# Reading a minibinder's interface with a 4,5-dioxygenase

The starting design is a helical minibinder of 71 residues with no reliably predicted position on its target, a 4,5-dioxygenase from Pseudomonadota. All structures and binding changes here are computed from modelled interfaces, not measured.

Target sequence: MKYHAHIYWTSKFEKEIALELRIPLHNNKCGLGKIHDTQVGPHTFPMYQVSFDDSNKNFVEAFLKTHRNGLSILLHQITKEGDLYDHTLGARWLGNELKLNLEIFEEE

Starting binder: MEEELLIEFLRHIIDAGKDLPLPGKGVLAKYGKEQAKDNPDLLRFYEKVLEAKTAEEYIEIAKEFIKKQNN

Here is the predicted structure of the unmutated complex.
Amino acid sequence: MKYHAHIYWTSKFEKEIALELRIPLHNNKCGLGKIHDTQVGPHTFPMYQVSFDDSNKNFVEAFLKTHRNGLSILLHQITKEGDLYDHTLGARWLGNELKLNLEIFEEE
Amino acid sequence: MEEELLIEFLRHIIDAGKDLPLPGKGVLAKYGKEQAKDNPDLLRFYEKVLEAKTAEEYIEIAKEFIKKQNN
């Protein structure tokens, strides 16, 4: 099974907290996405993506729960249900839930 | 590379200046020390971060580390 975490920031100071997490995540088998300082896809706040799988899921989830320091984090599995499901019913938020632009998933 | 990610992060810390959160949460140093035991410069950096008590001390540690890596 494969998973994504999206780590958001809403201020310059939150960005530094979020970027600090990249080093231990990288060192524990995570893939790191680009740092997005502007909106991209459904993400209306700045964020980066973390990719992980069943081999490190328990570490990643415990690490993020422990060290998010007030950051909002979206956790989801990558499923055959599609991106809308994965970012809504299939998603879990750590901290405050942030608004997503879901219209990009519904435009076909 | 881990060192490239660290340098990227430290440049953001330096730009934030004295308004950044205080060091001492230990996330970077706690997890980084265990993984840096074969890299004495990186290990020394994390040890200094654990001892820092102010944002200004952290900024100076970050500047010193970046300067050393550019040599």
């Amino acid at each position: 099974m494969k998973y994504h975490a999206h780590i958001y920031w809403t201020s310059k100071f939150e960005k530094e907290i979020a970027l600090e997490l990249r080093i231990p995540l990288h060192n524990n088998k995570c893939g790191l996405g680009k740092i997005h300082d502007t909106q991209v896809g459904p993400h209306t706040f700045p964020m980066y993506q973390v990719s992980f799988d069943d081999s490190n899921k328990n570490f990643v989830e415990a690490f993020l729960k422990t060290h998010r320091n007030g950051l909002s984090i979206l956790l989801h599995q990558i499923t055959k249900e599609g991106d809308l499901y994965d970012h809504t019913l299939g998603a879990r938020w750590l901290g405050n839930e942030l608004k997503l632009n879901l219209e990009i998933f519904e435009e076909e | 590379m881990e060192e490239e990610l660290l340098i990227e992060f430290l440049r953001h810390i330096i730009d934030a200046g004295k308004d950044l959160p205080l060091p001492g949460k230990g996330v970077l140093a706690k997890y980084g020390k265990e993984q840096a035991k074969d890299n004495p410069d990186l290990l020394r950096f994390y040890e200094k971060v654990l001892e820092a008590k102010t944002a200004e001390e952290y900024i100076e540690i970050a500047k010193e580390f970046i300067k050393k890596q550019n040599n």

Each variant is built on the running best, initially the starting design, and ranked against it.

## E2K+H12K+D19K+V27R

Binder Glu2, His12, Asp19 and Val27, none with established contacts, all become positively charged. Does this variant show enhanced predicted affinity?

No, diminished. It still finds no clear position, so contacts cannot explain the decline.

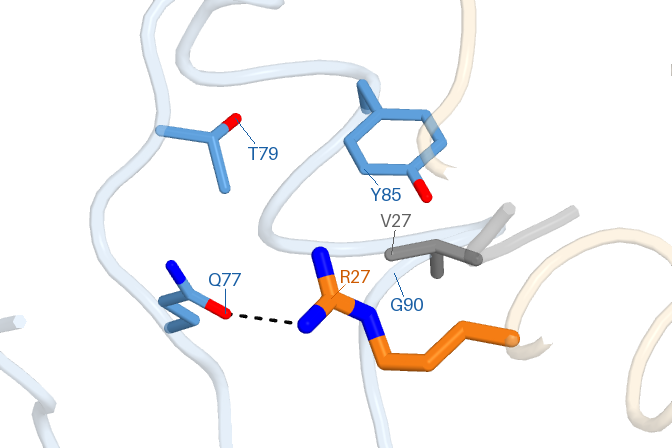
V27R with the old binder laid onto the new pose, showing the old side chain in gray, the new in orange, and target Gln77, Thr79, Tyr85 and Gly90 in blue. Dashes in these pictures mark polar contacts in a single prediction; some don't hold up in repeat predictions, and the text doesn't count them.

## F9L+A16T+L20R+V27Y

These substitutions span the binder's first helix (Phe9, Ala16), following loop (Leu20) and second helix (Val27). Would the variant be expected to bind less well?

No, better, and it becomes the running best, with a defined pose. Leu9 lies against target Glu16, Leu19 and Glu20, Thr16 meets target Lys12, and Arg20 forms a salt bridge with target Glu16. Tyr27 touches target Pro24, Phe63 and His67 and hydrogen-bonds to the target's Glu20 backbone. Charge pairing and nonpolar packing plausibly both help, though no substitution is isolated.

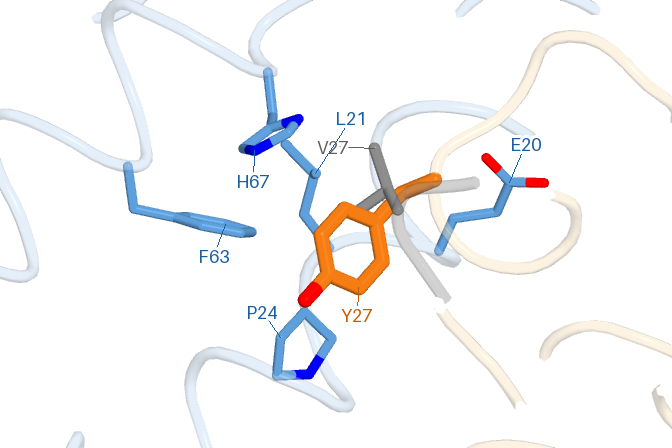
V27Y beside target Glu20, Leu21, Pro24, Phe63 and His67.

## L6V+H12N+L28R+Q35N

Binder Leu6 and Leu28 touch target Ile23, while His12 hydrogen-bonds to the target's Lys12 backbone and Gln35 to target Asn27. Would replacing all four hurt the binder's grip?

Yes, predicted binding weakens sharply and the pose becomes uncertain. Three shortened side chains may miss their partners, and arginine may suit the nonpolar patch poorly.

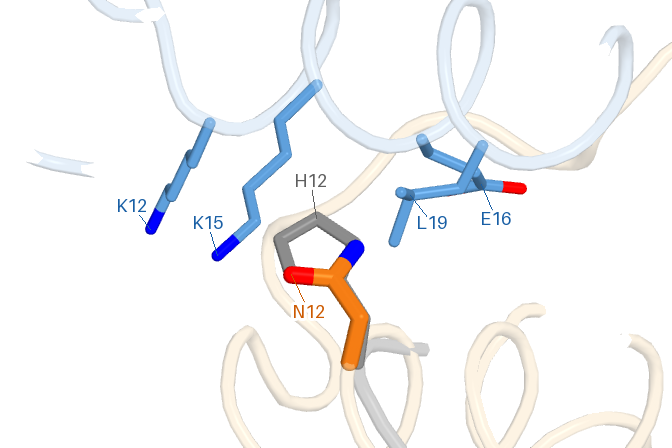
H12N beside target Lys12, Lys15, Glu16 and Leu19.

## L5D+E8M+L9M

Binder Leu5 rests on target Ile23, His26 and Leu32, Glu8 pairs with target Arg22, and Leu9 covers target Leu19. Would dropping this variant from the panel mean missing a better binder?

No, predicted binding declines steeply, leaving no dependable pose. Putting charge on a greasy patch while removing a salt bridge is a likely cause.

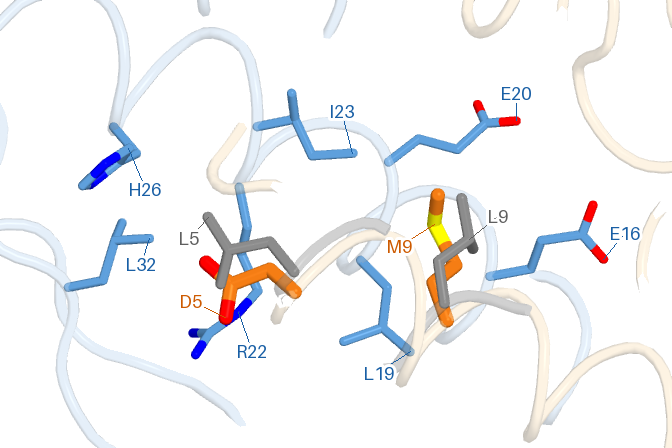
L9M and L5D, overlaid on the earlier pose, near target Leu19, Ile23, His26 and Leu32.

## L9H+Y27I+A29P

Binder Leu9 and Tyr27 both reach target Glu20, among other residues, while Ala29 has no consistent partner. Is predicted binding lower or higher with histidine, isoleucine and proline in their places?

Neither: it is essentially the same, so the running best stays. His9 keeps target Leu19 and Glu20, and Ile27 keeps target Phe63 and His67. Binder Tyr31 takes over from Gln35 in hydrogen-bonding to target Asn27, so gains may offset losses.

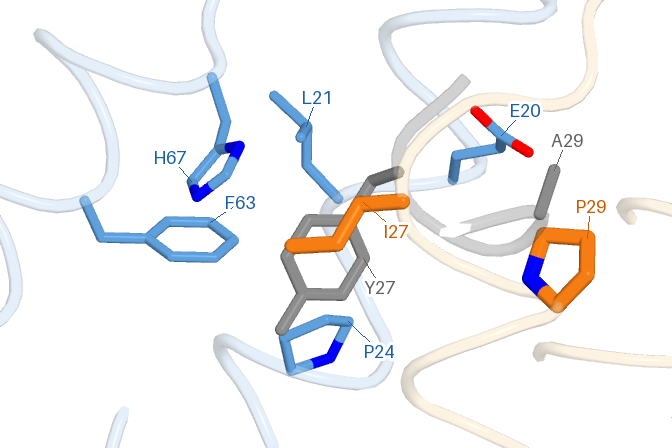
Y27I and A29P near target Glu20, Pro24, Phe63 and His67.

## E2Y+H12Y+T16E+Q35N

Binder Glu2 and Gln35 hydrogen-bond to target Asn27, while His12 and Thr16 lean on target Lys12. Does replacing them enhance predicted affinity?

No, it is greatly diminished, and the binder cannot be placed reliably. Tyrosine may be too bulky at position 12, and both bonds to target Asn27 are put at risk.

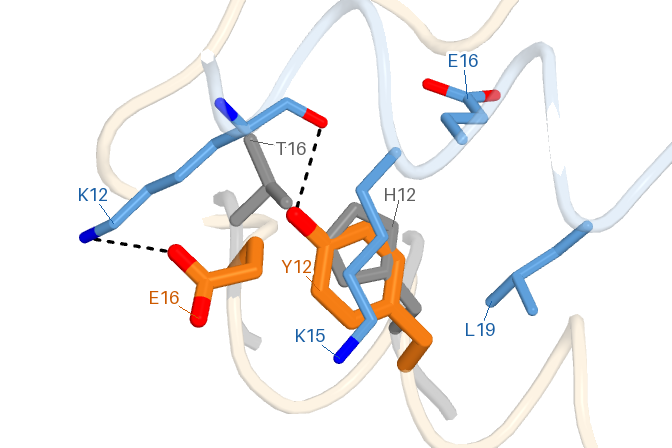
H12Y and T16E beside target Lys12, Lys15, Glu16 and Leu19.

## L9A+K18S+Y27V

Three binder side chains shrink: Leu9 over target Leu19, Tyr27 by target Pro24 and Phe63, and Lys18, which lacks a steady partner. Would this variant bind less well?

No, it is predicted to bind better and becomes the running best. Ala9 retains target Leu19, Ser18 hydrogen-bonds to target Glu16, and Val27 nestles against target Leu21, Pro24, Phe63 and His67. Binder Arg20 adds a salt bridge to target Glu20, while Asp19 meets target Phe13 but nears the like-charged target Glu16. Smaller side chains may let the loop settle closer.

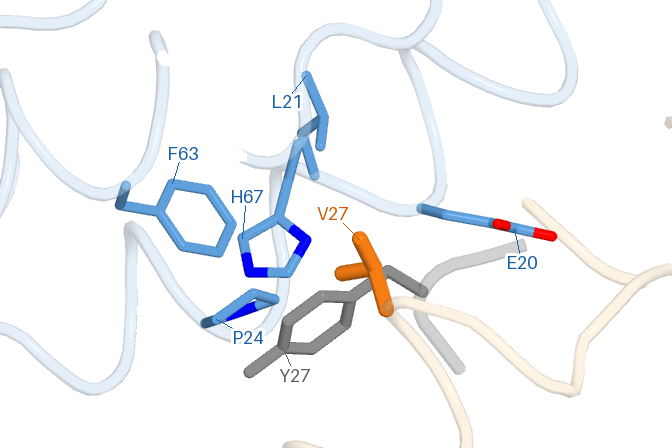
Y27V among target Glu20, Leu21, Pro24, Phe63 and His67.

## E2K+H12L+G17R+D19K

Binder Glu2 and His12 hydrogen-bond to target Asn27 and Lys12, Gly17 grazes target Phe13, and Asp19 sits near target Glu16. Would these substitutions loosen the modelled grip?

Yes, severely, and no clear pose remains. Leucine cannot make histidine's side-chain hydrogen bond, which may outweigh any relief of charge repulsion at position 19.

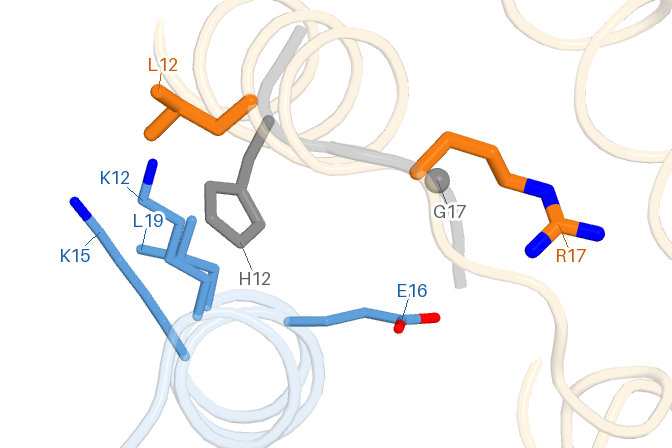
H12L and G17R, overlaid on the earlier pose, with target Lys12, Lys15, Glu16 and Leu19.

## L6I+H12N+V27Y

Binder Leu6 touches target Ile23, His12 spans target Lys12, Lys15, Glu16 and Leu19, and Val27 reaches target Leu21. Would skipping this variant mean missing a better binder?

No, predicted binding falls a long way, with no settled placement. Tyr27 was tolerated earlier, so suspicion leans toward the other two substitutions, although its surroundings have since changed.

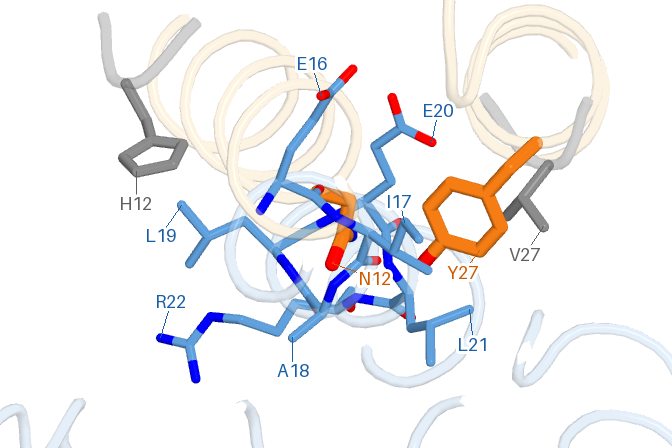
V27Y and H12N, overlaid on the earlier pose, along target Glu16 through Arg22.

## I13H+G17V+S18L

Binder Ile13, Gly17 and Ser18 cluster around target Glu16, with serine supplying a hydrogen bond. Is predicted binding lower or higher after their replacement?

Much lower, and the pose is unresolved. Leucine lacks serine's hydroxyl, and valine may restrict a loop that relies on glycine's flexibility.

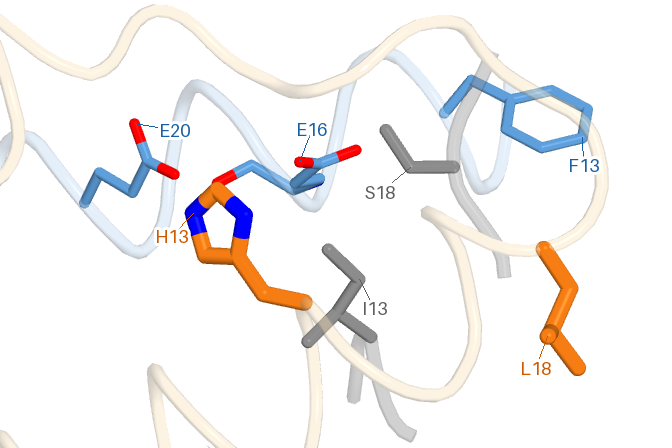
I13H and S18L, overlaid on the earlier pose, near target Phe13, Glu16 and Glu20.

## E8V+R20I

Binder Glu8 forms a salt bridge with target Arg22, as Arg20 does with target Glu16 and Glu20. Does making both nonpolar enhance predicted affinity?

No, it drops sharply, without a trustworthy pose. Lost charge pairing is the likely reason, though the two effects cannot be separated.

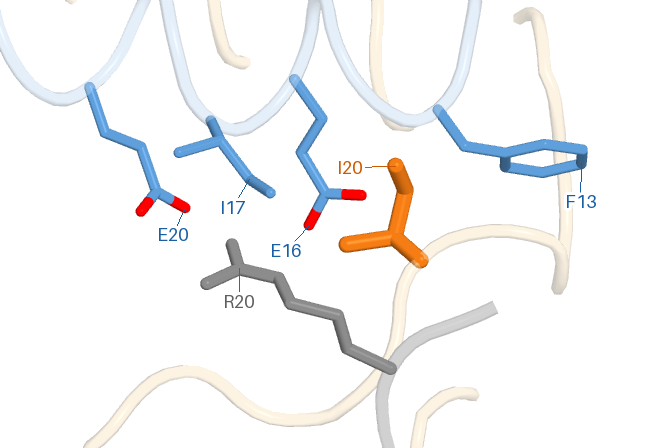
R20I, overlaid on the earlier pose, near target Phe13, Glu16, Ile17 and Glu20.

## M1F+L28I+Y31M

Binder Met1 brushes target His26, Leu28 touches target Glu20 and Ile23, and Tyr31 contacts target Pro24 and Phe63 while hydrogen-bonding to target His67. Would this variant bind less well?

Yes, predicted binding is weaker. Phe1 rests on target His26, but Ile28 loses target Ile23 and Met31 loses target His67. Binder Glu2 also gives up its hydrogen bond. Thinner packing along the second helix probably contributes.

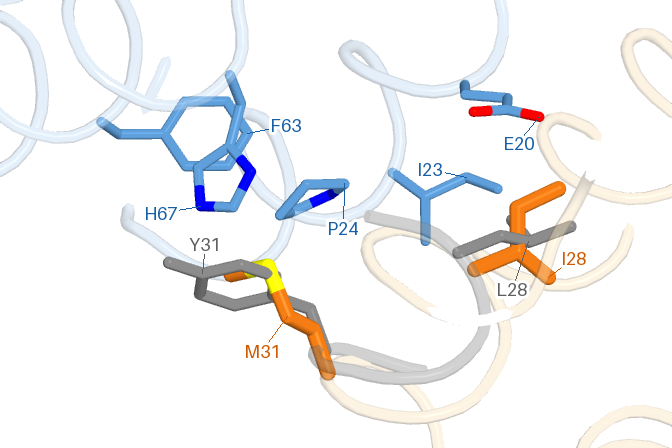
Y31M and L28I beside target Glu20, Ile23, Pro24, Phe63 and His67.

## I13V+P23K

Binder Ile13 presses against target Glu16, which the binder's loop residue Pro23 only skims. Would valine and lysine here hurt the grip?

Yes, modelled binding weakens. Val13 keeps its partner, Lys23 finds no steady one, and binder Glu8 gains target Ile35. These contacts do not readily explain the decline.

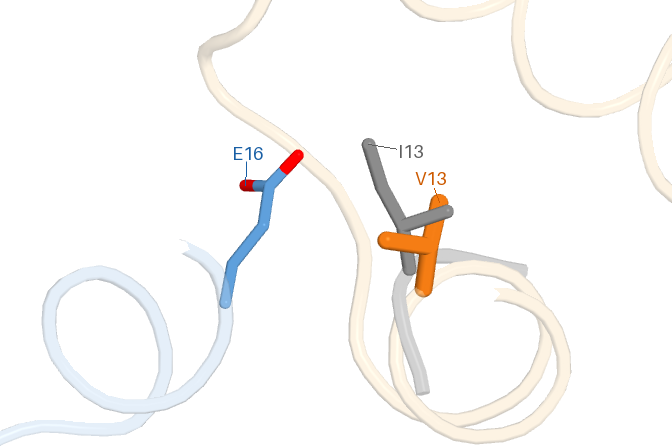
I13V beside target Glu16.

## L6S+I13K+D19K+K25F

Binder Leu6, Ile13 and Asp19 touch target Ile23, Glu16 and Phe13 respectively, while Lys25 has no regular contact. Would leaving this variant out mean missing a better binder?

No, it is predicted to bind far worse and has no definite pose. Lysines near target Glu16 look attractive, but may not repay the nonpolar packing given up at positions 6 and 13.

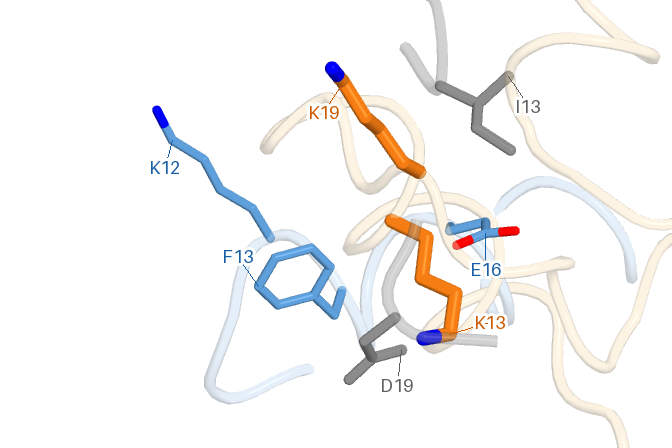
I13K and D19K, overlaid on the earlier pose, near target Lys12, Phe13 and Glu16.

## M1F+A9V+S18N+V27Y

Four binder residues grow: Met1 by target His26, Ala9 on target Leu19, Ser18 bonded to target Glu16, and Val27 against target Leu21. Is predicted binding lower or higher?

Far lower, with no convincing placement. The combined bulk may undo the fit that the smaller side chains allow.

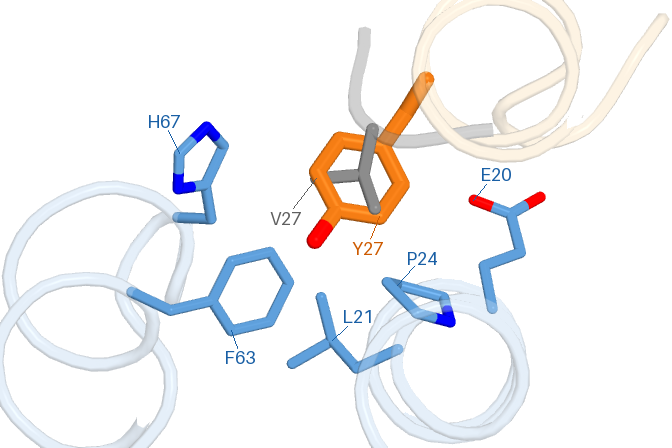
V27Y with target Glu20, Leu21, Pro24, Phe63 and His67.

## L6V+R20K

Binder Leu6, on target Ile23, stays nonpolar, and Arg20, bridging target Glu16 and Glu20, stays positive. Does this variant show enhanced predicted affinity?

No, it is much diminished, and the pose becomes unreliable. Shape may matter as much as chemical class: valine has less reach than leucine, and lysine lacks arginine's broad hydrogen-bonding tip.

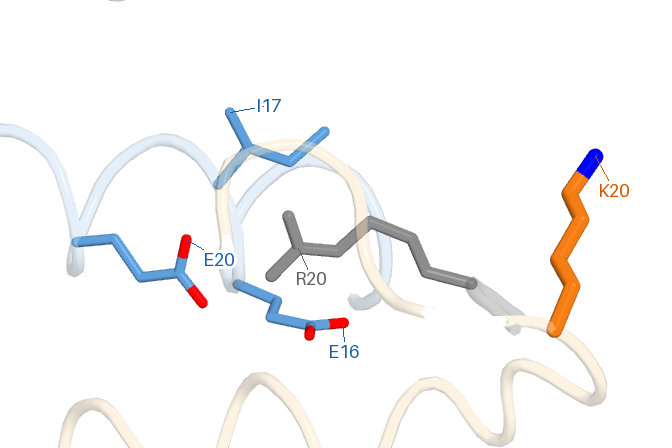
R20K, overlaid on the earlier pose, near target Glu16, Ile17 and Glu20.

## E2H+Y31W

Binder Glu2 touches target Ile23 and hydrogen-bonds to target Asn27, while Tyr31 lies on target Pro24 and Phe63 and bonds to target His67. Would this variant bind less well?

No, it is predicted to bind better and becomes the running best. Both hydrogen bonds disappear, but His2 keeps target Ile23, and Trp31 spreads across target Pro24, Phe59 and Phe63. Binder Glu8 gains target Leu19 as Val27 loses target Phe63. Broader aromatic packing may explain the gain, though either substitution could contribute.

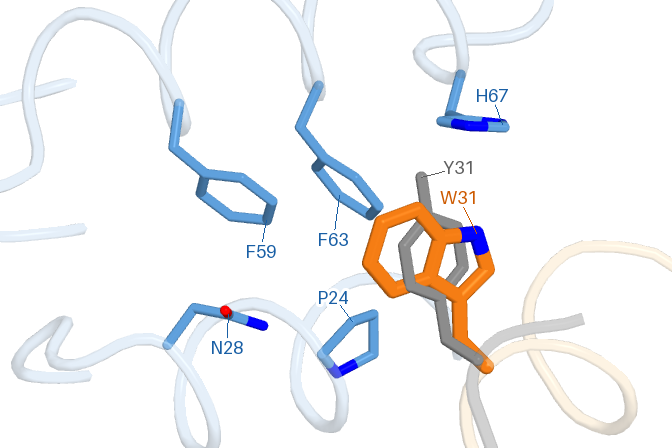
Y31W among target Pro24, Asn28, Phe59, Phe63 and His67.

## M1S+A9Q+H12N+D19E

Binder Met1, Ala9, His12 and Asp19 contact target His26, Leu19, Lys12 and Phe13 respectively. Would replacing them hurt the predicted grip?

Yes, greatly. Ser1 only brushes target His26, Gln9 shifts to target Glu20, Asn12 loses the backbone hydrogen bond, and Glu19 leaves target Phe13. Despite new contacts from binder Arg20 and Gly24, Val27 loses target Leu21 and Pro24, suggesting that both helices sit less snugly.

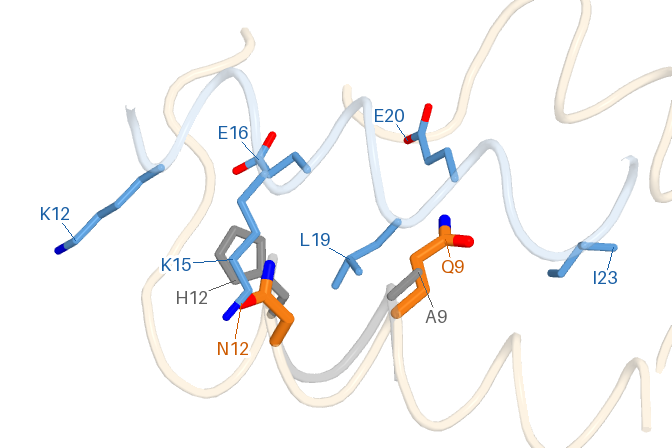
H12N and A9Q near target Lys12, Lys15, Glu16, Leu19 and Glu20.

## What this target wants from a binder

The overall best is the E2H+Y31W variant, which differs from the start by E2H+F9A+A16T+K18S+L20R+Y31W. It has a confidently modelled interface and far better predicted binding than the starting design.

Final binder: MHEELLIEALRHIIDTGSDRPLPGKGVLAKWGKEQAKDNPDLLRFYEKVLEAKTAEEYIEIAKEFIKKQNN

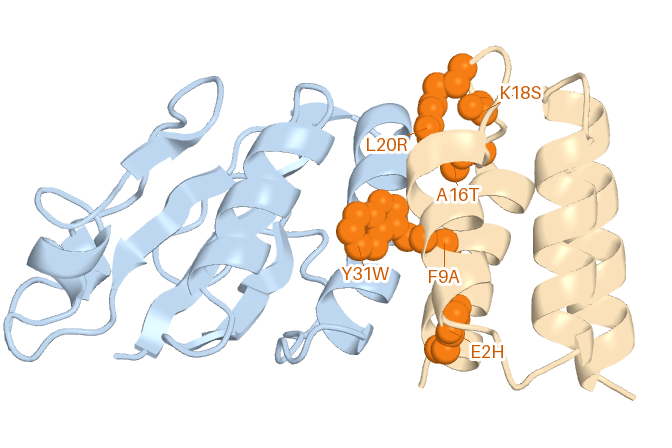
The final complex, with the target pale blue, the binder pale orange and side chains that differ from the start as orange spheres.

Substitutions always come in groups here, so preferences at single positions are inferences. On the binder's first helix, the predictions favor leucines at 5 and 6 against target Ile23, Glu8 opposite target Arg22, a small Ala9 over target Leu19, and His12 bonded to the target's Lys12 backbone.

In the loop, they favor partners for the target's acidic Glu16 and Glu20: a hydroxyl at 18 and arginine at 20. On the second helix, they favor compact Val27 by target Leu21, Leu28 against target Glu20, a large aromatic at 31 over target Pro24, Phe59 and Phe63, and Gln35 reaching target Asn27.

The predictions argue against disturbing binder Leu6, Glu8, His12 or Arg20. Every variant that replaces one of them ranks lower, even when the replacement looks chemically conservative.